# Side-chain changes in a minibinder for a Roseobacteraceae serine protease

This site on a Roseobacteraceae serine protease mixes charged, flexible side chains with exposed nonpolar patches. A binder must accommodate both, replacing bound water without stranding polar groups. Every structure and binding verdict here is computed, not measured.

Target sequence: MLFLLAWTLAVPAQGRVVTVEEGSGAGLLVHQGGNCYVILPTHLHRRSMDGIRLGSESAGGPIGTARIVHVAPDASDISLGVVRGGLEAACGDVWSGLPRALGDQIRPGTELMLRRPRQRVFEGRRLVVHSSGPDLVRLMPAAGERADLFGGTSGAVAFFGPTPVAMILQADGAAEALAIRMDTLRALVRQVLGEGTTTGLGDTGSTTARVAVPPPGDAVSLPPGDPLEAVQWSAHPVDGAVDPVAMLEGDGAWVFHLGEAPVHLTLRLSETDRLSRIRLRSAPGTGAAVPRRIGIVTDSSTDPARPRPSQIPAPEMTPDGEFELRLGERFAHTVTITIESSWGGGSPVRLDEVSID

Starting binder, 79 residues: MEFNSSKDLFLLLESILDDVDDTGEAVSRTVDMTIDDFAIFHSVFYNKAAPLYNAQKRIEWHPDDEDRVTLFVTVEPRQ

In silico complex, binder last:
Amino acid sequence: MLFLLAWTLAVPAQGRVVTVEEGSGAGLLVHQGGNCYVILPTHLHRRSMDGIRLGSESAGGPIGTARIVHVAPDASDISLGVVRGGLEAACGDVWSGLPRALGDQIRPGTELMLRRPRQRVFEGRRLVVHSSGPDLVRLMPAAGERADLFGGTSGAVAFFGPTPVAMILQADGAAEALAIRMDTLRALVRQVLGEGTTTGLGDTGSTTARVAVPPPGDAVSLPPGDPLEAVQWSAHPVDGAVDPVAMLEGDGAWVFHLGEAPVHLTLRLSETDRLSRIRLRSAPGTGAAVPRRIGIVTDSSTDPARPRPSQIPAPEMTPDGEFELRLGERFAHTVTITIESSWGGGSPVRLDEVSID
Amino acid sequence: MEFNSSKDLFLLLESILDDVDDTGEAVSRTVDMTIDDFAIFHSVFYNKAAPLYNAQKRIEWHPDDEDRVTLFVTVEPRQ
């Protein structure tokens, strides 16, 4: 009675995985909200936002193109594109099969089946979970498999039975791959695609303010015509250092004590405007510490009774004092920069440059 | 509708959110735009509406113009 072929069961493989750019990598199709989307690693399209070529899992199947509509701003290496062409009709409802939470399916030692393009056709490879983190997993070839995790492996999906559980982001030395967990990826995509019913909250990229405590401190109004309307900070400069206004003008470093409480710097723009990049710099080797953990919160509202904050995931500043955060289509009236820690845990801490564009 | 910059798409979204905040009820909009404008709107929507509201969007391709879509967007307060 149950003599159905494995690939004819309740979760068909058709319309799930696609080749990207004739097998340079792979992607996952998701039908959501009446549209077909492809999820793929950002490095597969880099600066190309249009005309991303997609091919079916099987030779001679439908094809399509993608227009990138979202590039995750954090270290996730995840992009989302809207799909057009023959693949729209073949875009199955994979969304209901994406796991909301993974457990035993992705523990160390679990065997998975990787579906990846090779020479523009898909093949299966057995993998085993080497280690599992909260968002990422390391996978390695199972016993008896070749150590050949190269080339078109990026974007390939690893399955536990019929369930997609991880997407490959990069292969380390052919014998290991770093992958994003599918429950993490699902949460990212859900935030981007939106749904009529929100059942899970507080995922990566949530705008629930984690450091939304208004900072006490000084505020300085700037003259009309300046791009900034006001500057506010929560820590006085140490003796001989300049305040943040002078620092912003290039007239010295803001040097301040960092205790248990984070230190805030808030820039208020003359009008709500688009931000594409935030850069910070701190000179090392001066006797003052370099900041380490940086918090970034933007708010697009000019009405204090109607805040619309957005917490932006940010990298640590490097030990040599470099920080750059590229932003997509972000609009802000205020930008709050929070110094949460320093390299070596030292104080005082210095900030030499802040630029916003 | 005519959009000359990403700020115009941000202001479109802001007008929807303002209506939601003012009424406390679901607001729906249907807007004709290019696929390029939709890509920008998608980013603005993700960065602002999706984190703070119950919001959803979809498009329909124009049958005679491969570069244009009709956007359907609905936003309501988070319950």
């Amino acid at each position: 009675m149950l003599f159905l072929l494995a690939w004819t069961l309740a979760v068909p493989a058709q319309g799930r995985v696609v080749t990207v750019e004739e097998g340079s990598g792979a992607g996952l199709l998701v039908h959501q909200g009446g549209n077909c989307y492809v999820i793929l690693p950002t490095h597969l399209h880099r600066r190309s936002m249009d005309g991303i070529r997609l091919g079916s899992e099987s030779a001679g199947g439908p094809i399509g193109t993608a227009r990138i509509v979202h590039v995750a701003p954090d270290a996730s290496d995840i992009s989302l594109g809207v799909v057009r062409g023959g693949l729209e009709a073949a875009c199955g409802d994979v969304w209901s099969g994406l796991p909301r939470a993974l457990g035993d399916q992705i523990r160390p030692g679990t065997e998975l089946m990787l579906r990846r393009p090779r020479q523009r056709v898909f093949e299966g490879r057995r993998l085993v979970v080497h280690s599992s983190g909260p968002d990422l997993v390391r996978l390695m070839p199972a016993a008896g498999e070749r150590a050949d995790l190269f080339g078109g492996t990026s974007g390939a999906v690893a399955f536990f039975g019929p369930t997609p559980v991880a997407m490959i982001l990069q292969a380390d030395g052919a014998a290991e791959a770093l992958a994003i967990r599918m429950d993490t990826l699902r949460a990212l995509v859900r935030q981007v695609l939106g749904e009529g019913t929100t059942t899970g909250l507080g995922d990566t990229g949530s705008t629930t303010a984690r450091v939304a405590v208004p900072p006490p401190g000084d505020a300085v109004s700037l003259p009309p015509g300046d791009p900034l309307e006001a500057v506010q900070w929560s820590a006085h400069p140490v003796d001989g250092a300049v305040d943040p206004v002078a620092m912003l003008e290039g007239d010295g470093a803001w040097v301040f004590h960092l205790g248990e409480a984070p230190v805030h710097l808030t820039l208020r723009l003359s009008e709500t405007d688009r931000l594409s990049r935030i850069r910070l710099r701190s000179a090392p080797g001066t006797g003052a510490a370099v900041p380490r953990r940086i918090g970034i919160v933007t708010d697009s509202s000019t009405d204090p009774a109607r805040p619309r904050p957005s917490q932006i995931p940010a990298p640590e500043m490097t030990p040599d004092g470099e920080f750059e955060l590229r932003l997509g289509e972000r609009f802000a009236h205020t930008v709050t920069i929070t110094i949460e820690s320093s390299w070596g845990g030292g104080s005082p801490v210095r900030l030499d440059e802040v630029s916003i564009d | 509708m005519e959009f000359n910059s990403s700020k115009d798409l941000f202001l479109l979204l802001e007008s929807i959110l303002d209506d939601v905040d003012d009424t406390g009820e679901a607001v729906s909009r249907t807007v004709d735009m290019t696929i390029d404008d939709f890509a920008i709107f998608h980013s603005v929507f993700y960065n602002k509406a999706a984190p703070l509201y119950n919001a959803q969007k979809r498009i329909e391709w124009h049958p005679d113009d491969e570069d244009r879509v009709t956007l359907f967007v609905t936003v309501e307060p988070r319950q």

The binder meets the target mainly through two helices and strand 2. Each step makes one mutation in the working design, the best binder so far, and is judged against it.

## The binder's helices

Step 1 makes Ile35→Arg in helix 2, where the isoleucine rests against target Arg67. The mutation is predicted to impair binding. The pose shifts and the arginine lies against target Arg84, so repulsion between like charges is a plausible cause.

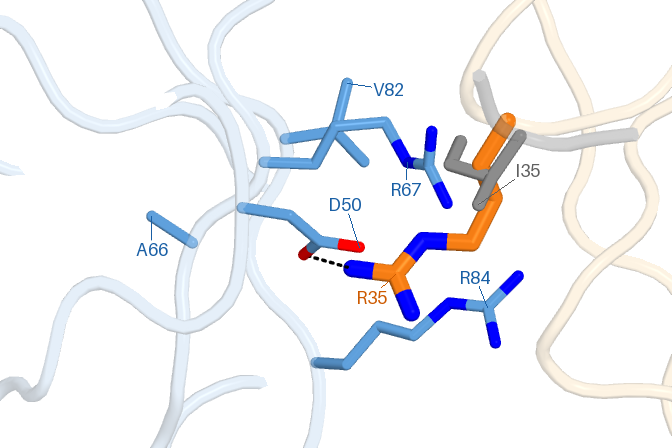
Ile35→Arg near target Arg67, Val82 and Arg84, with the old side chain gray, the new one orange and target residues blue. In every panel, a dashed line is a polar contact in that particular model; only those that persist from model to model count as bonds in the text.

Step 2 tries Leu12→Phe at a helix 1 position with no steady target contact. Modelled binding rises, and the mutation enters the working design. Phenylalanine makes no steady contact either, so the interface does not explain the gain.

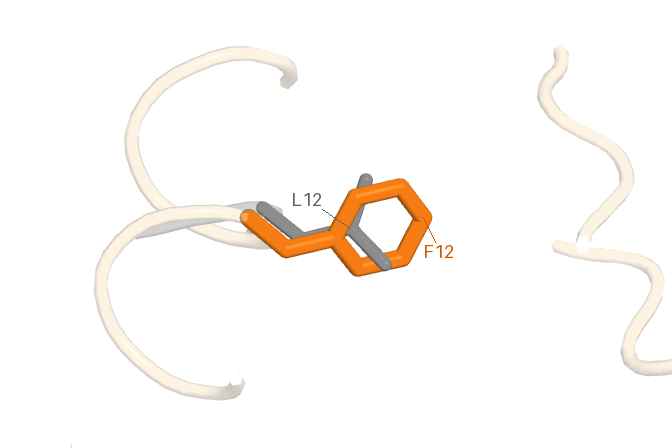
Leu12→Phe, with no target residue close enough to draw.

Step 3, Asp18→Glu, lengthens a helix 1 acid that forms a salt bridge with target Arg308. The variant is predicted to be on par with the working design and is not kept. Glutamate only grazes Arg308, suggesting that this bridge is dispensable, perhaps because other binder acids lie nearby.

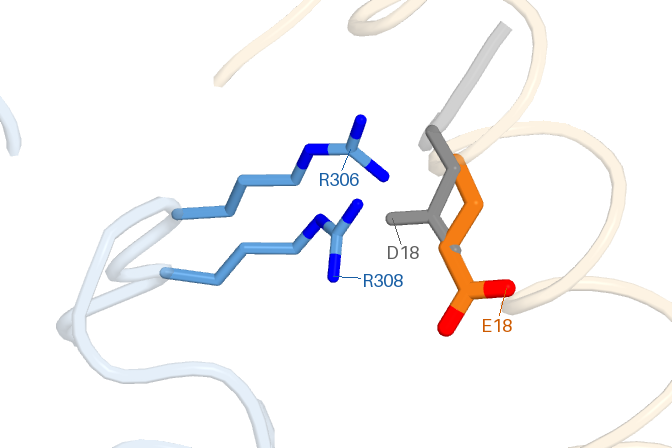
Asp18→Glu beside target Arg306 and Arg308.

Step 4 makes Asn47→Asp in helix 2, where the asparagine hydrogen-bonds to target Arg330 and the backbone of Glu329. Modelling suggests that the binder retains its affinity, and Asn47 stays. Aspartate forms a salt bridge with Arg330 and bonds to target Ser310 instead of Glu329, apparently an even trade.

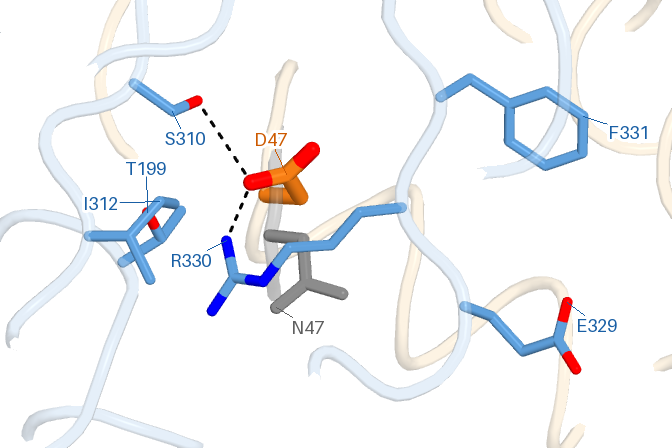
Asn47→Asp among target Ser310, Glu329, Arg330 and Phe331.

## Strand 2 and the preceding loop

Step 5, Trp61→Asp, replaces a strand 2 ring that lies on target Val82 and Arg84. Against the working design, predicted binding is far weaker. Aspartate finds no steady partner, the pose shifts, and binder Ile59 loses its backbone bond to target Asn35. A small acid probably cannot replace the broad ring surface, even with an arginine available.

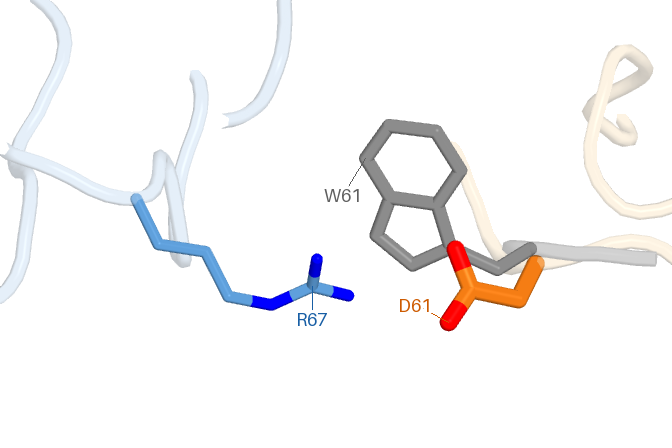
Trp61→Asp near target Arg67, with the old binder laid onto the new pose.

Step 6 tests Trp61→Tyr at the same contact with target Val82 and Arg84. This mutation is predicted to impair binding severely. No reliable pose emerges, so contacts cannot be assigned. Both substitutes are smaller than tryptophan, suggesting that its size and shape matter beyond aromatic character.

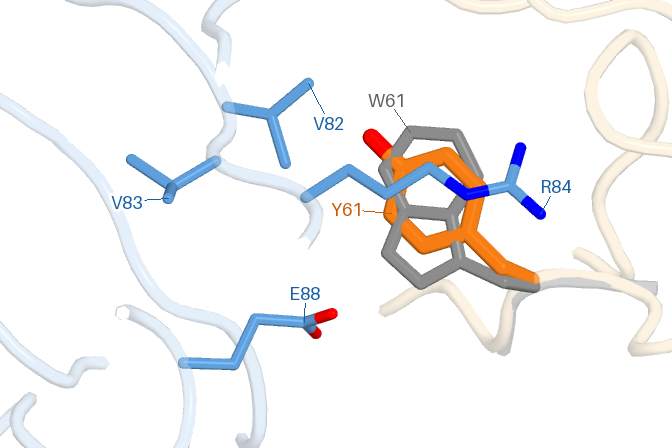
Trp61→Tyr laid onto the earlier design's pose, near target Val82, Val83 and Arg84.

Step 7 tries Lys57→Phe in strand 2, where lysine only brushes target Gly33 and Leu193. Computed binding rises, and Phe57 joins the working design. The residue now packs against Leu193 while its backbone hydrogen-bonds to target Asn35. Covering the leucine and securing the strand may both contribute.

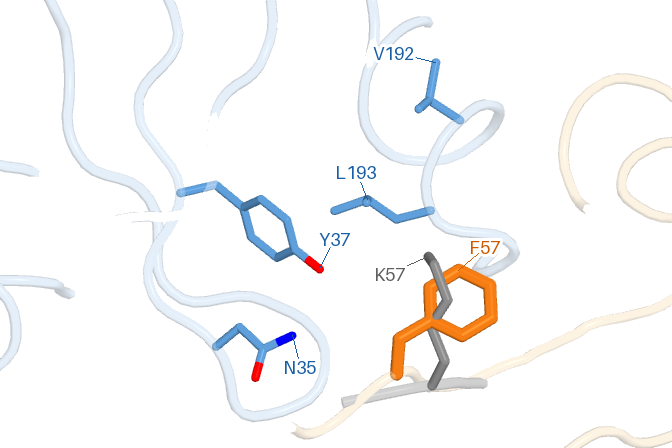
Lys57→Phe beside target Asn35, Tyr37, Val192 and Leu193.

Step 8, Tyr53→Gly, removes a loop side chain that hydrogen-bonds to target Arg308. The result is expected to be a poorer binder than the working design. Glycine holds no steady contact, and binder Leu17 also loses its backbone bond to Arg308, so the tyrosine may help position that arginine.

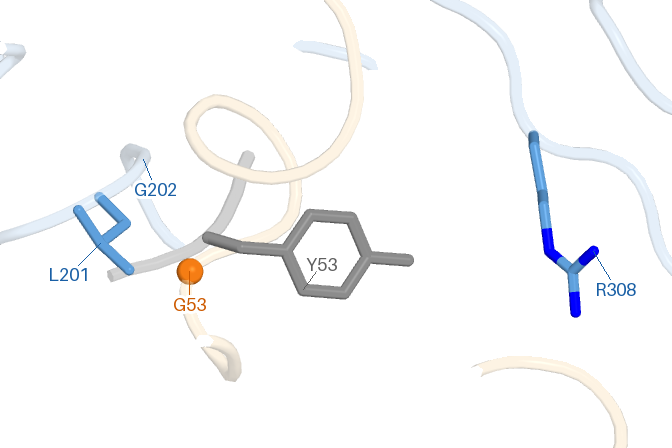
Tyr53→Gly near target Leu201, Gly202 and Arg308.

## Helix 1 at target Arg308

Step 9 makes Glu14→Phe, replacing an acid that now only skims target Ser300 and Arg308. Modelling suggests a large loss of affinity. The ring makes no steady contact, while binder Phe10 loses its packing on target Thr272 and binder Leu17 its packing on Arg308. Added bulk or lost charge may unsettle the helix's fit, although glutamate's own contacts explain little.

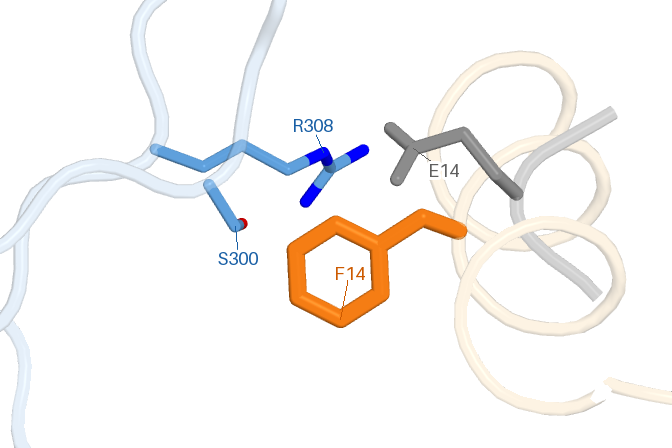
Glu14→Phe near target Ser300 and Arg308.

Step 10, Leu17→Phe, alters a residue that packs on target Arg308 and bonds to it through the binder backbone. Predicted binding is much weaker than the working design's. Phenylalanine still touches Arg308, but the hydrogen bond disappears and the pose shifts. The larger ring probably fits this space poorly.

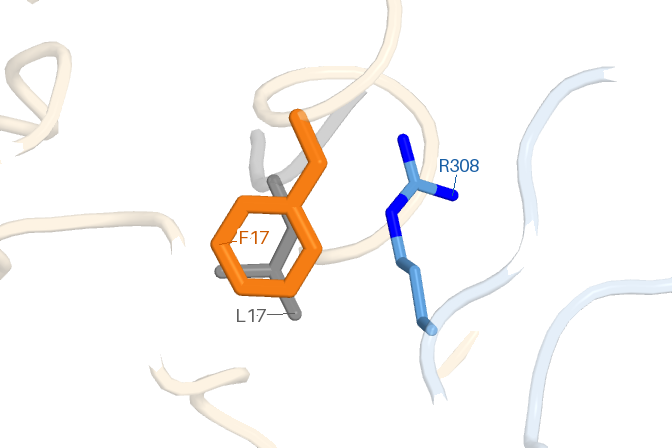
Leu17→Phe against target Arg308.

## Strand 2 and the loop near target Gly194

Step 11 introduces Ile59→Tyr, where the binder backbone hydrogen-bonds to target Asn35. The mutation is expected to impair binding greatly. Tyrosine packs on target Asn35 and Val82 and bonds to the Val83 backbone, but the original bond is lost and the pose shifts. These new contacts seem to come at the cost of the strand's placement.

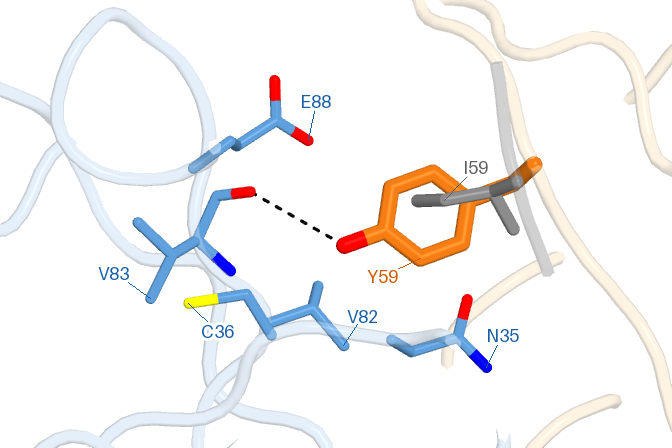
Ile59→Tyr among target Asn35, Val82 and Val83.

Step 12 tries Tyr53→Asp, again replacing the loop's hydrogen-bond partner for target Arg308. Modelled binding drops. Aspartate makes no steady contact despite its complementary charge, and the pose shifts. Like glycine, it probably lacks tyrosine's reach.

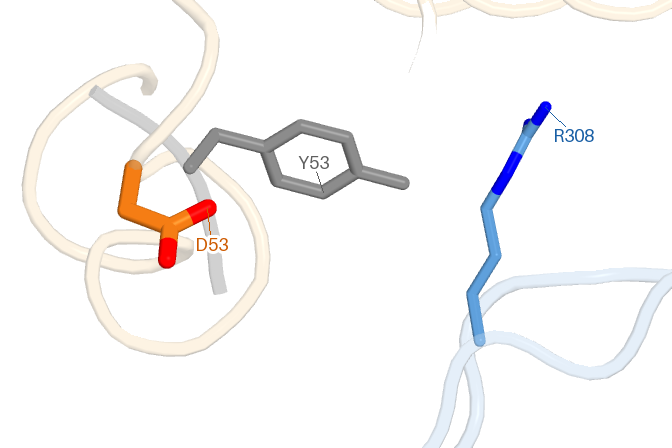
Tyr53→Asp near target Arg308.

Step 13, Asn54→Ser, shortens a loop residue that hydrogen-bonds to the backbone of target Gly196. The variant is predicted to be a poorer binder than the working design. Serine makes only glancing contact with target Gly194, Glu195 and Gly196, and binder Phe57 no longer packs on target Leu193. The longer amide may tether this segment.

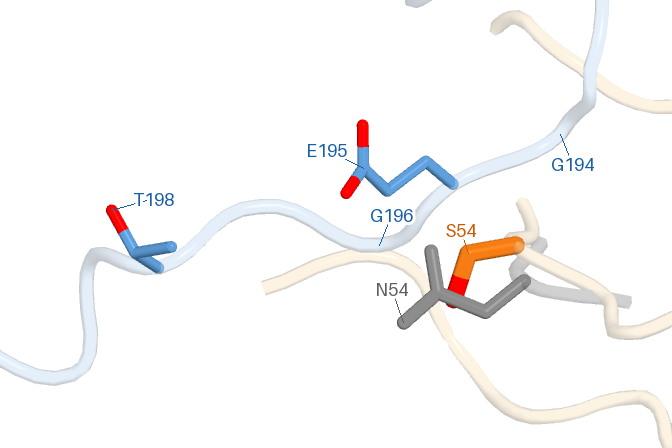
Asn54→Ser beside target Gly194, Glu195 and Gly196.

## Helix 2 and the target surface around Leu193

Step 14 makes Lys48→Asn in helix 2, where lysine hydrogen-bonds to target Ser300 and sits near the like-charged Arg308. Modelling suggests that the binder gains affinity, and Asn48 is carried forward. Asparagine bonds to the backbones of target Glu329 and Phe331 and packs on Arg330 and Phe331. A neutral amide plausibly relieves repulsion while satisfying exposed backbone groups.

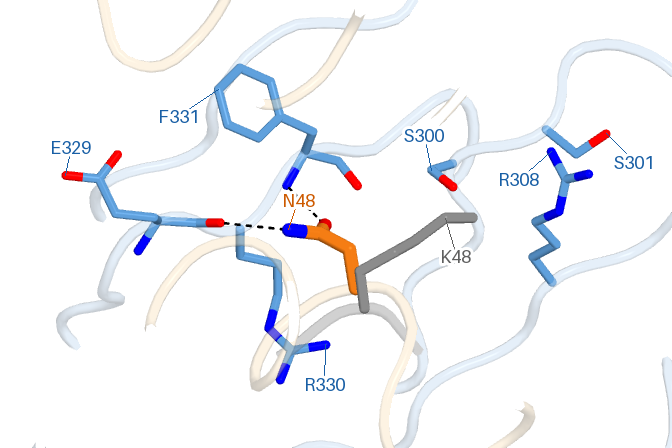
Lys48→Asn among target Ser300, Arg308, Glu329, Arg330 and Phe331.

Step 15, Phe57→Arg, replaces the residue that covers target Leu193 and bonds through its backbone to target Asn35. Predicted binding is equivalent to the working design's, and Phe57 remains. Arginine preserves both interactions and adds a hydrogen bond to the Leu193 backbone. The shared contacts therefore seem to matter more than an aromatic ring.

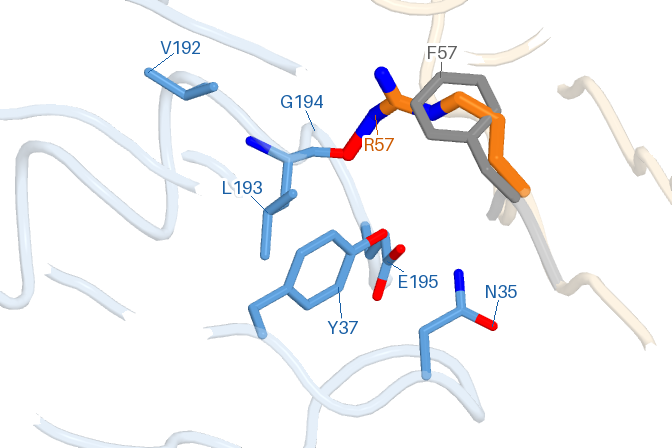
Phe57→Arg beside target Asn35, Val192 and Leu193.

Step 16 introduces Tyr46→Ile in helix 2, where tyrosine lies on target His70, Gln191 and Val192. The mutation has essentially no predicted effect on binding and is not adopted. Isoleucine gives up His70 but keeps the other contacts, suggesting that nonpolar packing on Gln191 and Val192 suffices.

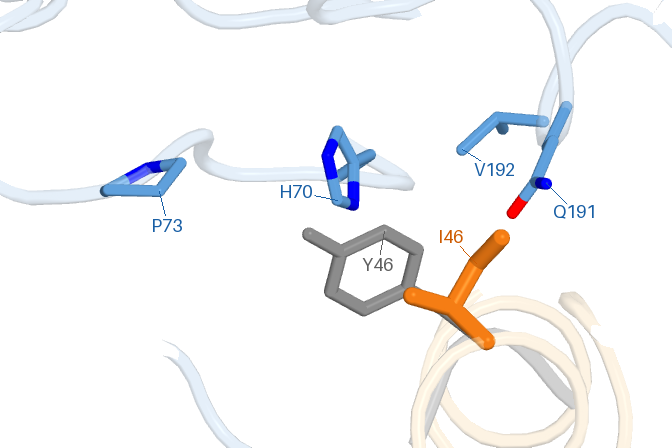
Tyr46→Ile near target His70, Gln191 and Val192.

## What the target asks of a binder

The best design combines Leu12→Phe, Lys57→Phe and Lys48→Asn. It is predicted to bind far better than the starting design, with a confidently modelled interface.

Final binder: MEFNSSKDLFLFLESILDDVDDTGEAVSRTVDMTIDDFAIFHSVFYNNAAPLYNAQFRIEWHPDDEDRVTLFVTVEPRQ

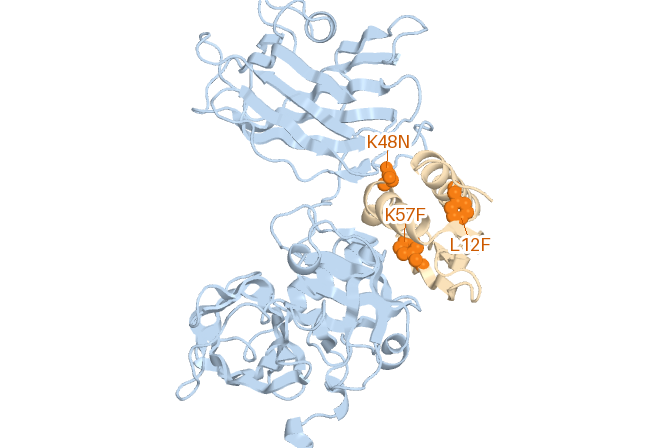
The final complex, with the target pale blue, the binder pale orange and side chains that differ from the start shown as orange spheres.

Along binder strand 2, the predictions favor tryptophan at 61 over target Arg84, isoleucine at 59 with its backbone bonded to target Asn35, and phenylalanine or arginine at 57 covering target Leu193. In the preceding loop, they favor Tyr53 reaching target Arg308 and Asn54 reaching the target loop around Gly196.

Helix 2 fares best with a neutral amide at 48 against the backbone of target Glu329 and Phe331, and with isoleucine rather than arginine at 35. Position 46 accepts tyrosine or isoleucine, and 47 accepts asparagine or aspartate. Helix 1 keeps Glu14 and Leu17 and presents acids to target Arg306 and Arg308, with either acid tolerated at 18. Phe12 is favored without contacting the target.

The predictions discourage positive charge at binder positions 35 and 48, which face target arginines, bulky rings at 14, 17 and 59, and smaller side chains at 53, 54 and 61. They favor contacts that preserve the binder's placement over new ones that displace it.